# A minibinder for a CHC2-type zinc finger protein

The target is a zinc finger CHC2-type domain-containing protein from Planctomycetota, possibly just one domain of it.

Target sequence: MPGLDFQLVREQVAMRDVLQLLQFEAVFRRGDQWRGPCPVHGSRSPRSRSFSVDVRLGRYHCFSCGSRGNTLELWAAVNDKSVFAAAVELCELLRVEIPWVTRW

Starting binder sequence: NKEIEKLSKEFKKEFKKNQHRLSEKMKILLKGLFEYAQATKDPKLAISILEGSIEVIKAPEDFIEEDIEDFIENRGISVKKIEKLGEKALN

Backbone model:
């Protein structure tokens, strides 16, 4: 069965693209650090800044619920999927070739 | 617990340093969270509370008061209970 090159997926899947797919709107920005309502736990306030994302490094952290990770983990957490399924789905949505790895 | 002692000292240092940057409601909630962390017998919860509280204190402009309320509720704690603890701690 083929595996995935998750590092290559992460290199090809930008955080800005994931945030756009999630329809995330930052309510506060300081350089590459954006904040807004958490898409993982569902912040009650539209003015919430509990979800923090570094759009350059592709890392996120929610102050309130503690969810954190990279682009694939964010998609997986929001959509209640495995990281593998998130990687496949993000590649399909973004029209990125899925980097299959042959394992004999 | 040495980690809780370390974080408690850091909370006090950062709170004293940054309190002028905190709204009155934030001060109440953060002080209440500190008192709760001192009283609880759950060390993982106490560490989580202290770490989150310190994050707010070091960069208060990055948050709104509702973020602290969400933080409290996500840990299964009543915001009203924290408010009462904080009001007592300030008086």
């Amino acid at each position: 069965m083929p595996g995935l090159d998750f590092q290559l997926v992460r290199e090809q899947v930008a955080m800005r693209d994931v945030l756009q797919l999630l329809q995330f709107e930052a309510v506060f920005r300081r350089g590459d650090q954006w904040r807004g309502p958490c898409p993982v736990h569902g912040s009650r306030s539209p003015r919430s800044r509990s979800f923090s994302v570094d759009v350059r490094l592709g890392r996120y952290h929610c102050f309130s619920c503690g969810s954190r990770g990279n682009t694939l983990e964010l998609w997986a957490a929001v959509n209640d999927k495995s990281v593998f399924a998130a990687a496949v789905e993000l590649c399909e949505l973004l029209r990125v070739e899925i980097p299959w790895v042959t394992r004999w | 617990n040495k980690e809780i002692e370390k974080l408690s000292k850091e909370f006090k240092k950062e709170f004293k340093k940054n309190q002028h940057r905190l709204s009155e409601k934030m001060k109440i909630l953060l002080k209440g969270l500190f008192e709760y962390a001192q009283a609880t017998k759950d060390p993982k919860l106490a560490i989580s509370i202290l770490e989150g509280s310190i994050e707010v204190i070091k960069a208060p402009e990055d948050f709104i008061e509702e973020d602290i309320e969400d933080f409290i509720e996500n840990r299964g704690i009543s915001v009203k209970k924290i408010e009462k603890l904080g009001e007592k701690a300030l008086n």

Every structure here, and the direction of every change in binding, comes from computation and has not been checked by experiment.

## The start of helix 4 and the loop before it

Step 1 pairs I64→Q, in the binder's loop, with E66→Y, in helix 4. The predicted takeaway is that binding deteriorates. I64 packs against target R47, S48 and R49, whereas glutamine reaches only R49. Tyrosine packs on target R47 and S48 and hydrogen-bonds to the R47 backbone, but gives up the salt bridge E66 makes with that arginine. Either substitution could be responsible, and the starting design remains the parent.

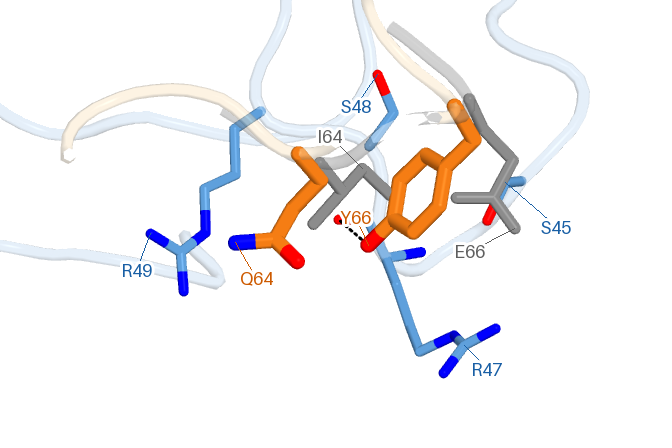
I64→Q and E66→Y beside target R47, S48 and R49, with old side chains gray, new ones orange and target residues blue. In every panel, a dashed line is a polar contact in that particular model; the text follows the consensus of the predictions, so the two can differ.

In step 2, D67→V in helix 4 presumably makes the binder far inferior to the parent. The aspartate hydrogen-bonds to target S48 and the backbone of R49 and S50, and also packs on target F63. With valine, no reliable bound arrangement emerges. A nonpolar side chain cannot accept hydrogen bonds, which probably removes an anchor.

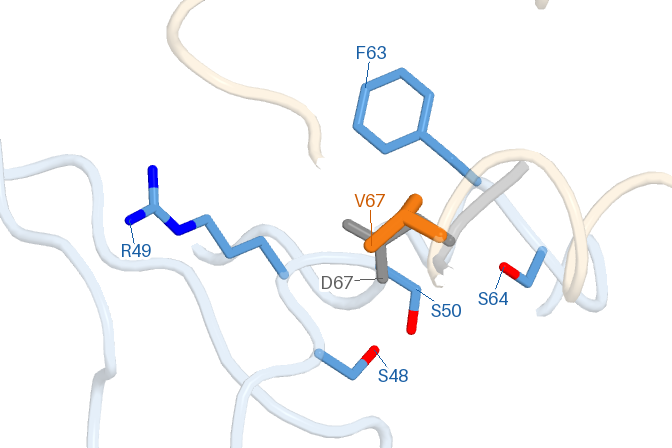
D67→V with target S48, R49, S50 and F63.

## Helix 3

Were the binder to take on E55→D in step 3, the expected result would be essentially no change in binding. The shorter acid loses the salt bridge to target R35 and finds no lasting replacement, so that bridge seems to contribute little. The parent keeps E55.

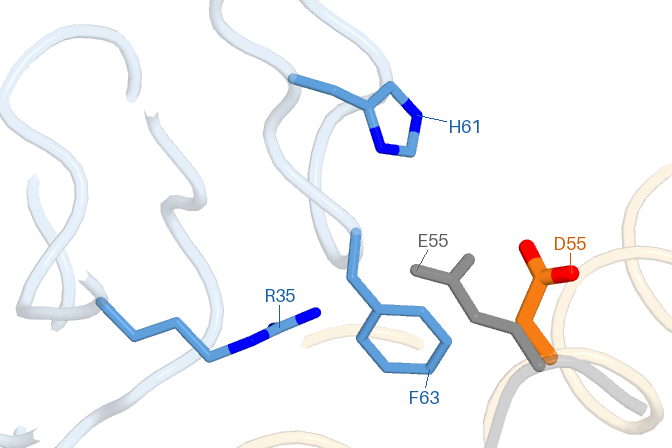
E55→D with target R35, H61 and F63.

Step 4 computes G52→M against the parent, and the outcome is negative for binding. Glycine only grazes target F63, while methionine packs against it. Elsewhere, binder D62 loses its hold on target R35, and the hydrogen bonds to target S64 rearrange. The added bulk may push the binder out of its preferred seat.

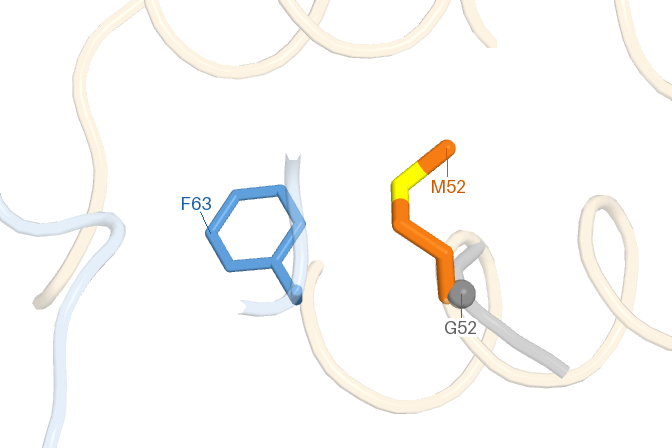
G52→M next to target F63.

## The middle of helix 4

The change in step 5 is D67→Q with D70→E, and the modelled hold on the target is much looser. In the parent, D67 bonds to the target's S48–S50 loop and D70 forms a salt bridge with target R44. The variant cannot be placed on the target with confidence. Step 2 makes the loss of D67 a likely cause, though lengthening D70 may contribute.

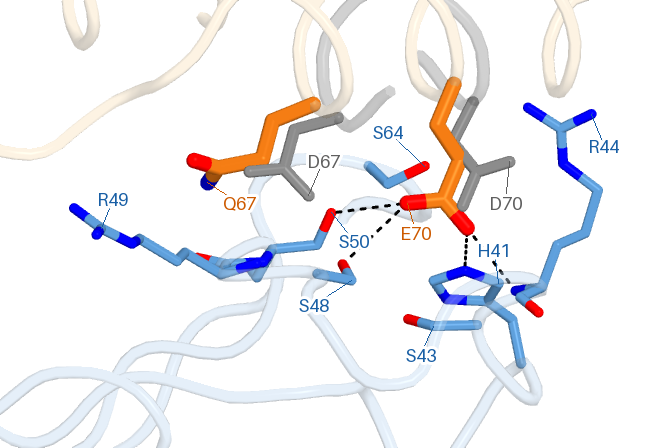
D67→Q and D70→E with target R44, S48, R49, S50 and S64.

For F71→Q in step 6, the takeaway is that predicted binding deteriorates sharply. Like phenylalanine, glutamine packs on target F63 and S64 and makes a backbone hydrogen bond to S64. Binder E55 and N74 even gain hydrogen bonds, to target H61 and H41 respectively. These contacts do not explain the loss, though a smaller side chain may cover the target's ring less well.

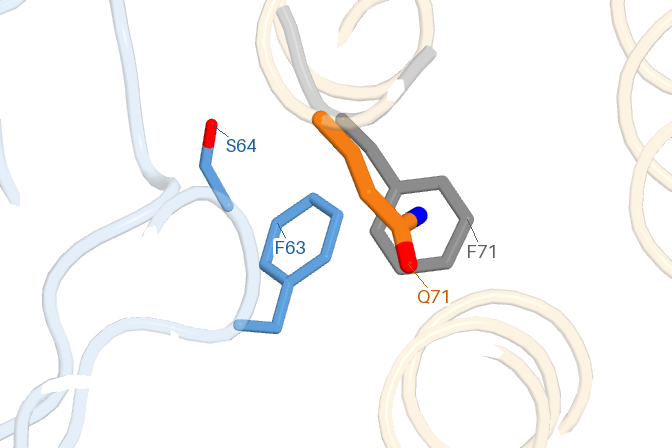
F71→Q against target F63 and S64.

Step 7, D70→N, presumably leaves the binder inferior to the parent. Asparagine has nearly the shape of aspartate but no charge. The salt bridge to target R44 disappears, and the residue only brushes target S64, whose hydrogen bonds to the binder shift. So conservative a swap suggests that the charge itself matters.

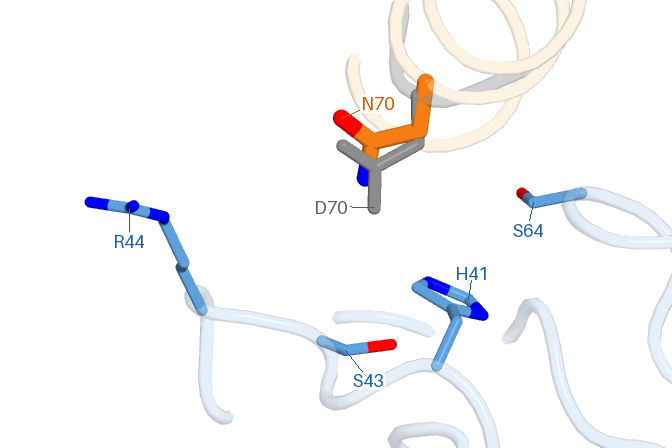
D70→N near target R44 and S64.

## The contacts with target R35 and R44

Were the binder to adopt D62→M in its loop, as in step 8, the predicted result would be an improvement in binding. Aspartate forms salt bridges with target R30 and R35. Methionine gives these up, but packs on target F28 as well as R35 and makes a backbone hydrogen bond to R35. Binder D67 also gains a hydrogen bond to target S50, while several to target S64 are lost. Burying nonpolar surface plausibly pays more here than charge pairs that compete with water. This design becomes the parent.

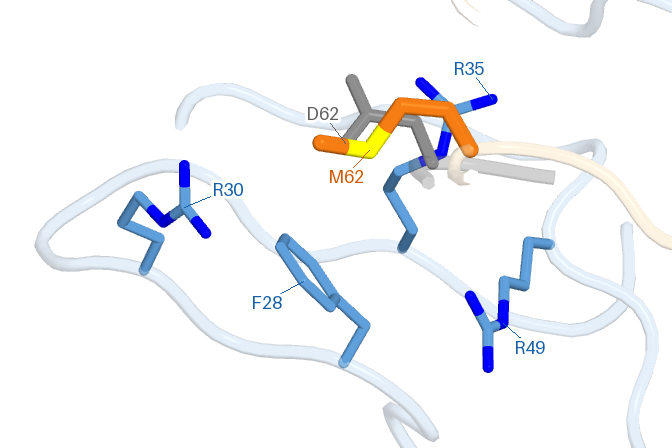
D62→M with target F28, R30 and R35.

Step 9 compares D70→H with the new parent, and the computed outcome is strongly negative for binding. Histidine hydrogen-bonds to target H41 and R44 and packs on S43 and R44, while binder E66 gains contacts nearby. The salt bridge to target R44 is gone, however. As in step 7, a neutral residue seems a poor replacement for the acid, and the ring's bulk may add to the cost.

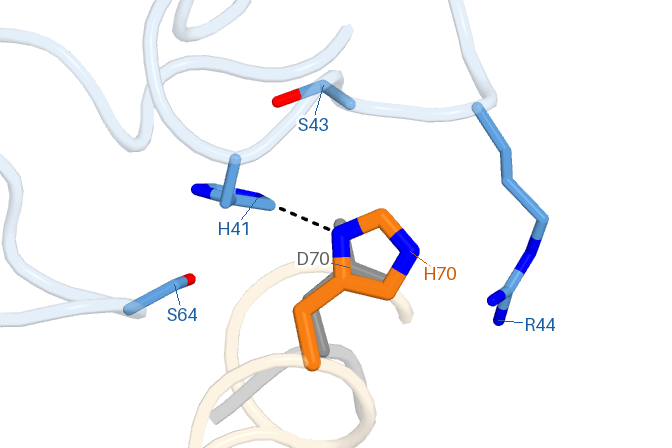
D70→H with target H41, S43 and R44.

## Around target F63

Step 10 changes E55→P in helix 3 and E61→L in the loop, and the expected hold is looser. E55 by now only skims target H61 and F63, and proline makes no lasting contact. Leucine keeps the backbone hydrogen bond from position 61 to target R49, while binder D67 loses its bond to target S50. Proline may distort the helix, or the binder may miss two negative charges near an arginine-rich surface. The pair cannot separate these explanations.

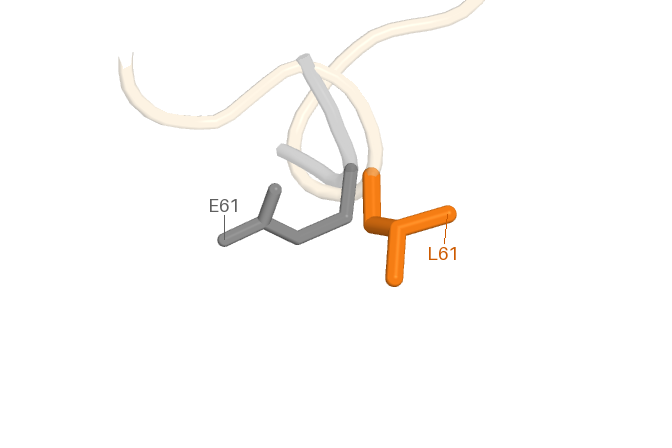
Close-up of the binder's E61→L substitution.

The computed takeaway for step 11, I68→A in helix 4, is that binding deteriorates. Isoleucine has only marginal contact with target F63, and alanine has no steady contact at all. That small difference hardly explains the result, so I68 may help by supporting the binder's own packing.

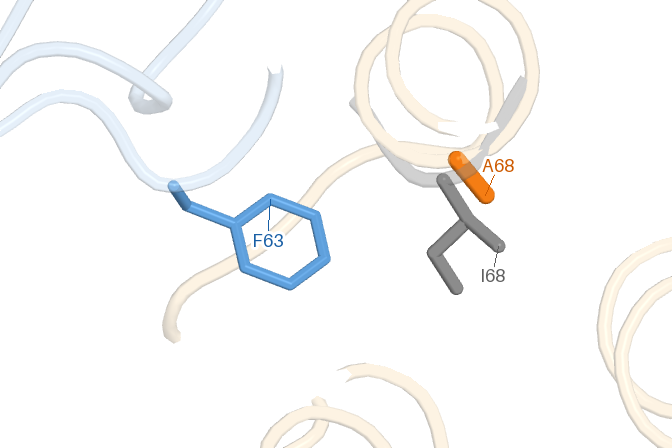
I68→A near target F63.

Step 12 makes F63→L in the binder's loop, which presumably renders it superior to the parent. Both the old ring and the new leucine pack on the target's own F63, and binder D67 loses a hydrogen bond to target S50. The contacts offer no clear reason for the gain, although a smaller aliphatic side chain may fit more comfortably. L63 joins M62 in the parent.

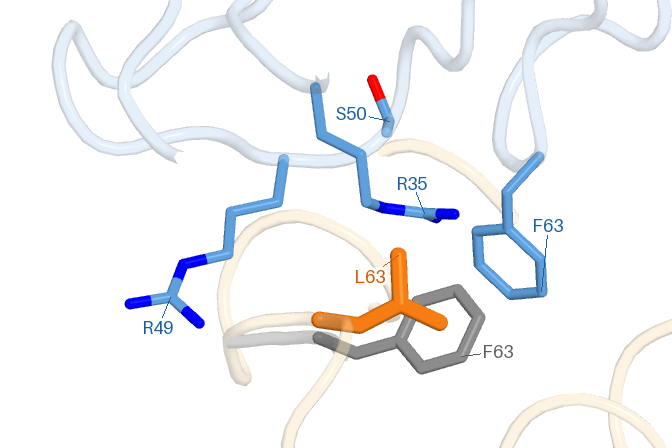
The binder's F63→L with target R35, R49, S50 and F63.

## Along helices 3 and 4

Were the binder to take on both V56→I and E73→K in step 13, the modelled result would be a loss of binding. Isoleucine packs on target F63 just as valine does in helix 3. In helix 4, lysine replaces a salt bridge to target R44 with a positive charge close to that arginine. Repulsion is the natural suspect, but neither substitution is tested alone, and binder M62 also loses its backbone bond to target R35.

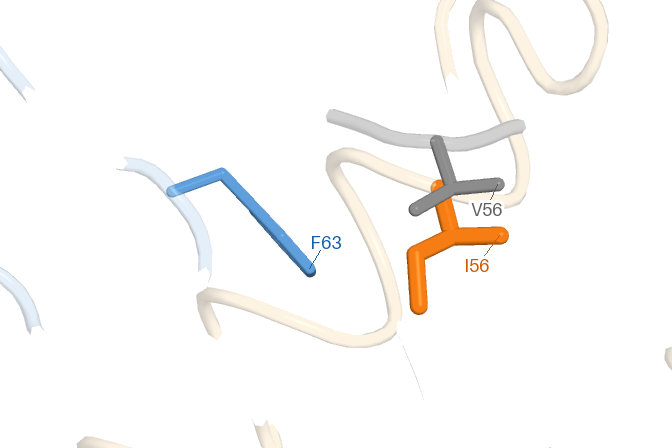
V56→I beside target F63.

Step 14 computes K44→E, in the binder's helix 3, and the outcome is flat for binding. Neither lysine nor glutamate makes steady contact with the target. Extra negative charge apparently brings little this far from a partner, and the parent keeps K44.

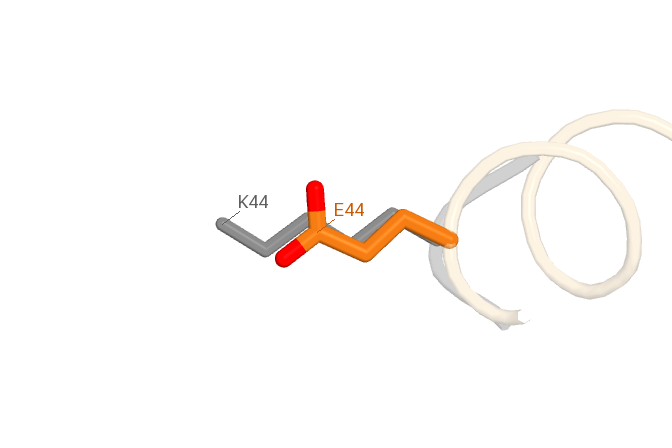
Close-up of the binder's K44→E substitution.

The change in step 15 is D67→Y, and the predicted hold is far looser. The parent's aspartate still nestles against the target's S48–S50 loop and F63, whereas the tyrosine variant has no dependable bound structure. Valine, glutamine (in a pair) and tyrosine all give this result, which suggests that the site needs a short, charged hydrogen-bond acceptor.

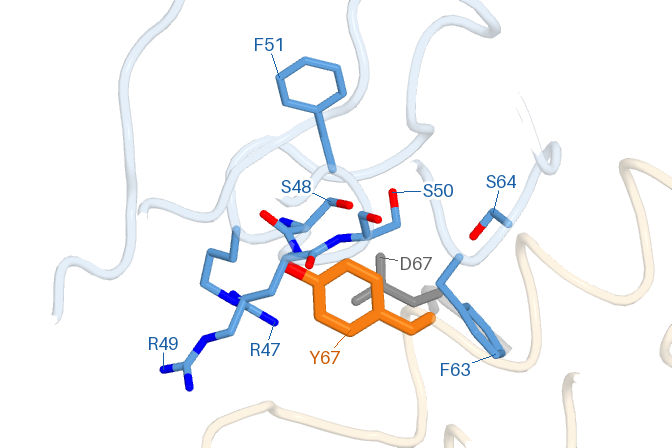
D67→Y laid onto the parent's pose, with target S48, R49, S50 and F63.

Step 16 combines E55→W with F71→V, and the predicted takeaway is that binding deteriorates severely. In this parent, E55 packs on target F63, and F71 on target F63 and S64. The variant yields no trustworthy complex. Tryptophan may crowd the site, while valine is short and suits a helix poorly, so either could be the cause.

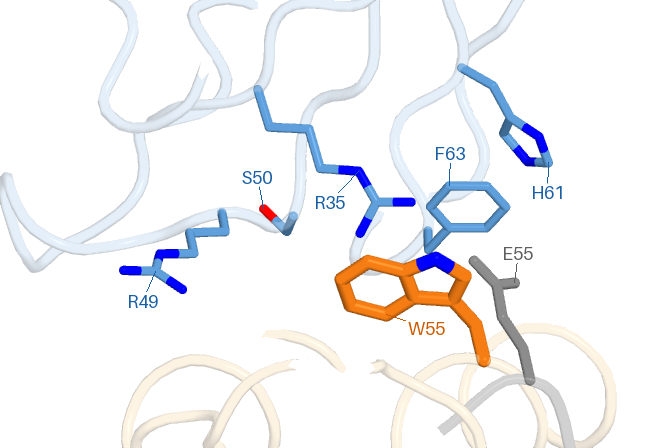
E55→W with target R35, H61 and F63.

## The loop and the far end of helix 4

In step 17, the loop substitution I64→V presumably puts the binder on par with the parent. Isoleucine packs on target R47 and S48, which valine only grazes. The extra carbon appears to be worth little, and the parent keeps I64.

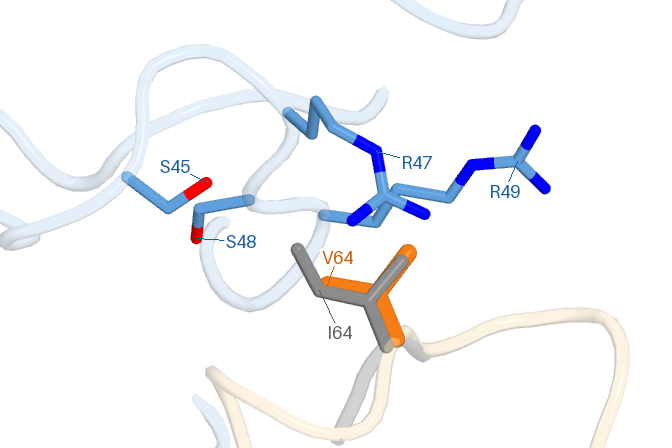
I64→V beside target R47 and S48.

Were the binder to take on F71→R and N74→Q in step 18, the expected result would be an improvement in binding. Arginine keeps the packing on target F63 and S64 and adds a hydrogen bond to the F63 backbone. Glutamine packs on target H41, S64 and C65, as asparagine does. Arginine may have the reach, lacking in glutamine and valine at position 71, both to cover the ring and to bond to the backbone. Since the substitutions arrive together, neither can take the credit alone. Both pass into the parent.

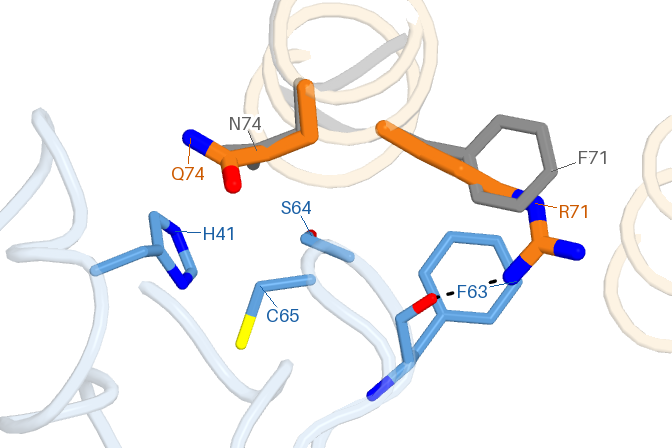
F71→R and N74→Q with target H41, F63, S64 and C65.

Step 19 sets the loop substitution L63→V against the parent, and the computed outcome is flat for binding. Valine packs on target F63 as leucine does. Binder D67 and D70 gain hydrogen bonds to the backbone of target S50 and R44 respectively, with no evident benefit. Either aliphatic residue seems adequate, and L63 stays.

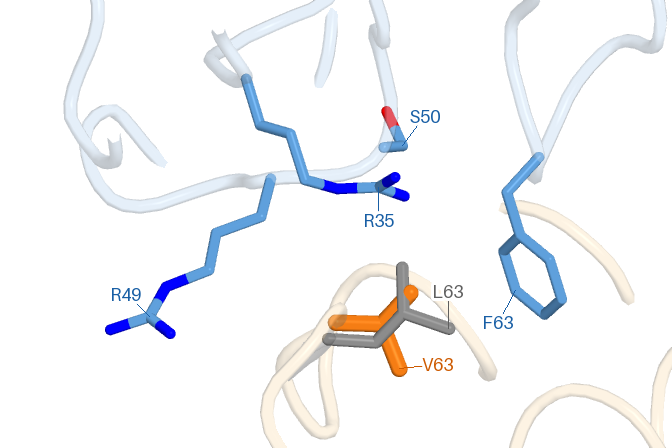
The binder's L63→V with target R35, R49, S50 and F63.

## The whole interface

The best design is the one from step 18, carrying D62→M, F63→L, F71→R and N74→Q. It is predicted to bind far better than the starting design, and its interface is modelled with confidence.

Final binder sequence: NKEIEKLSKEFKKEFKKNQHRLSEKMKILLKGLFEYAQATKDPKLAISILEGSIEVIKAPEMLIEEDIEDRIEQRGISVKKIEKLGEKALN

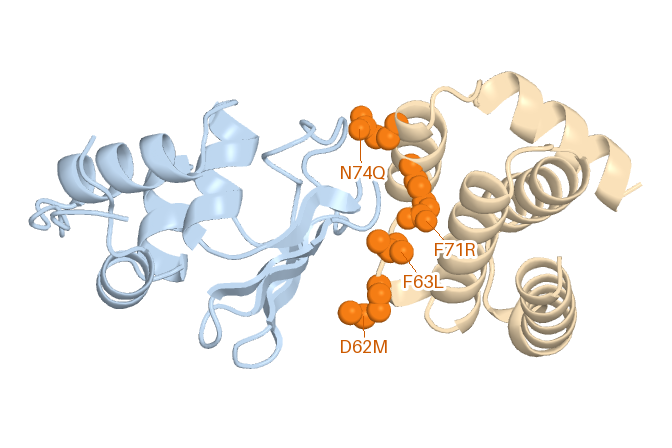
The final complex, with the target pale blue, the binder pale orange and the side chains that differ from the start as orange spheres.

The predictions favor an interface carried by helix 4 and the loop before it. At its center is binder D67, a short acid bonded to the target's S48–S50 loop. Binder D70 is best kept acidic, and together with E69 and E73 it pairs with target R44.

Around these polar anchors, the predictions favor moderately sized nonpolar side chains. Binder M62 lies against target F28, leucine or valine at binder position 63 meets target F63, and isoleucine or valine at 64 sits beside target R47 and S48. Binder V56 and I68 are worth keeping near target F63. Position 71 prefers a large side chain that spans target F63 and S64, with the pair R71 and Q74 faring best.

The predictions argue against replacing D67, neutralizing D70, shrinking I68 or adding bulk at G52. With less certainty, they also disfavor a positive charge beside target R44 and a proline in helix 3. Extra contacts are an unreliable guide on this target, since several variants gain them and are still expected to bind less well.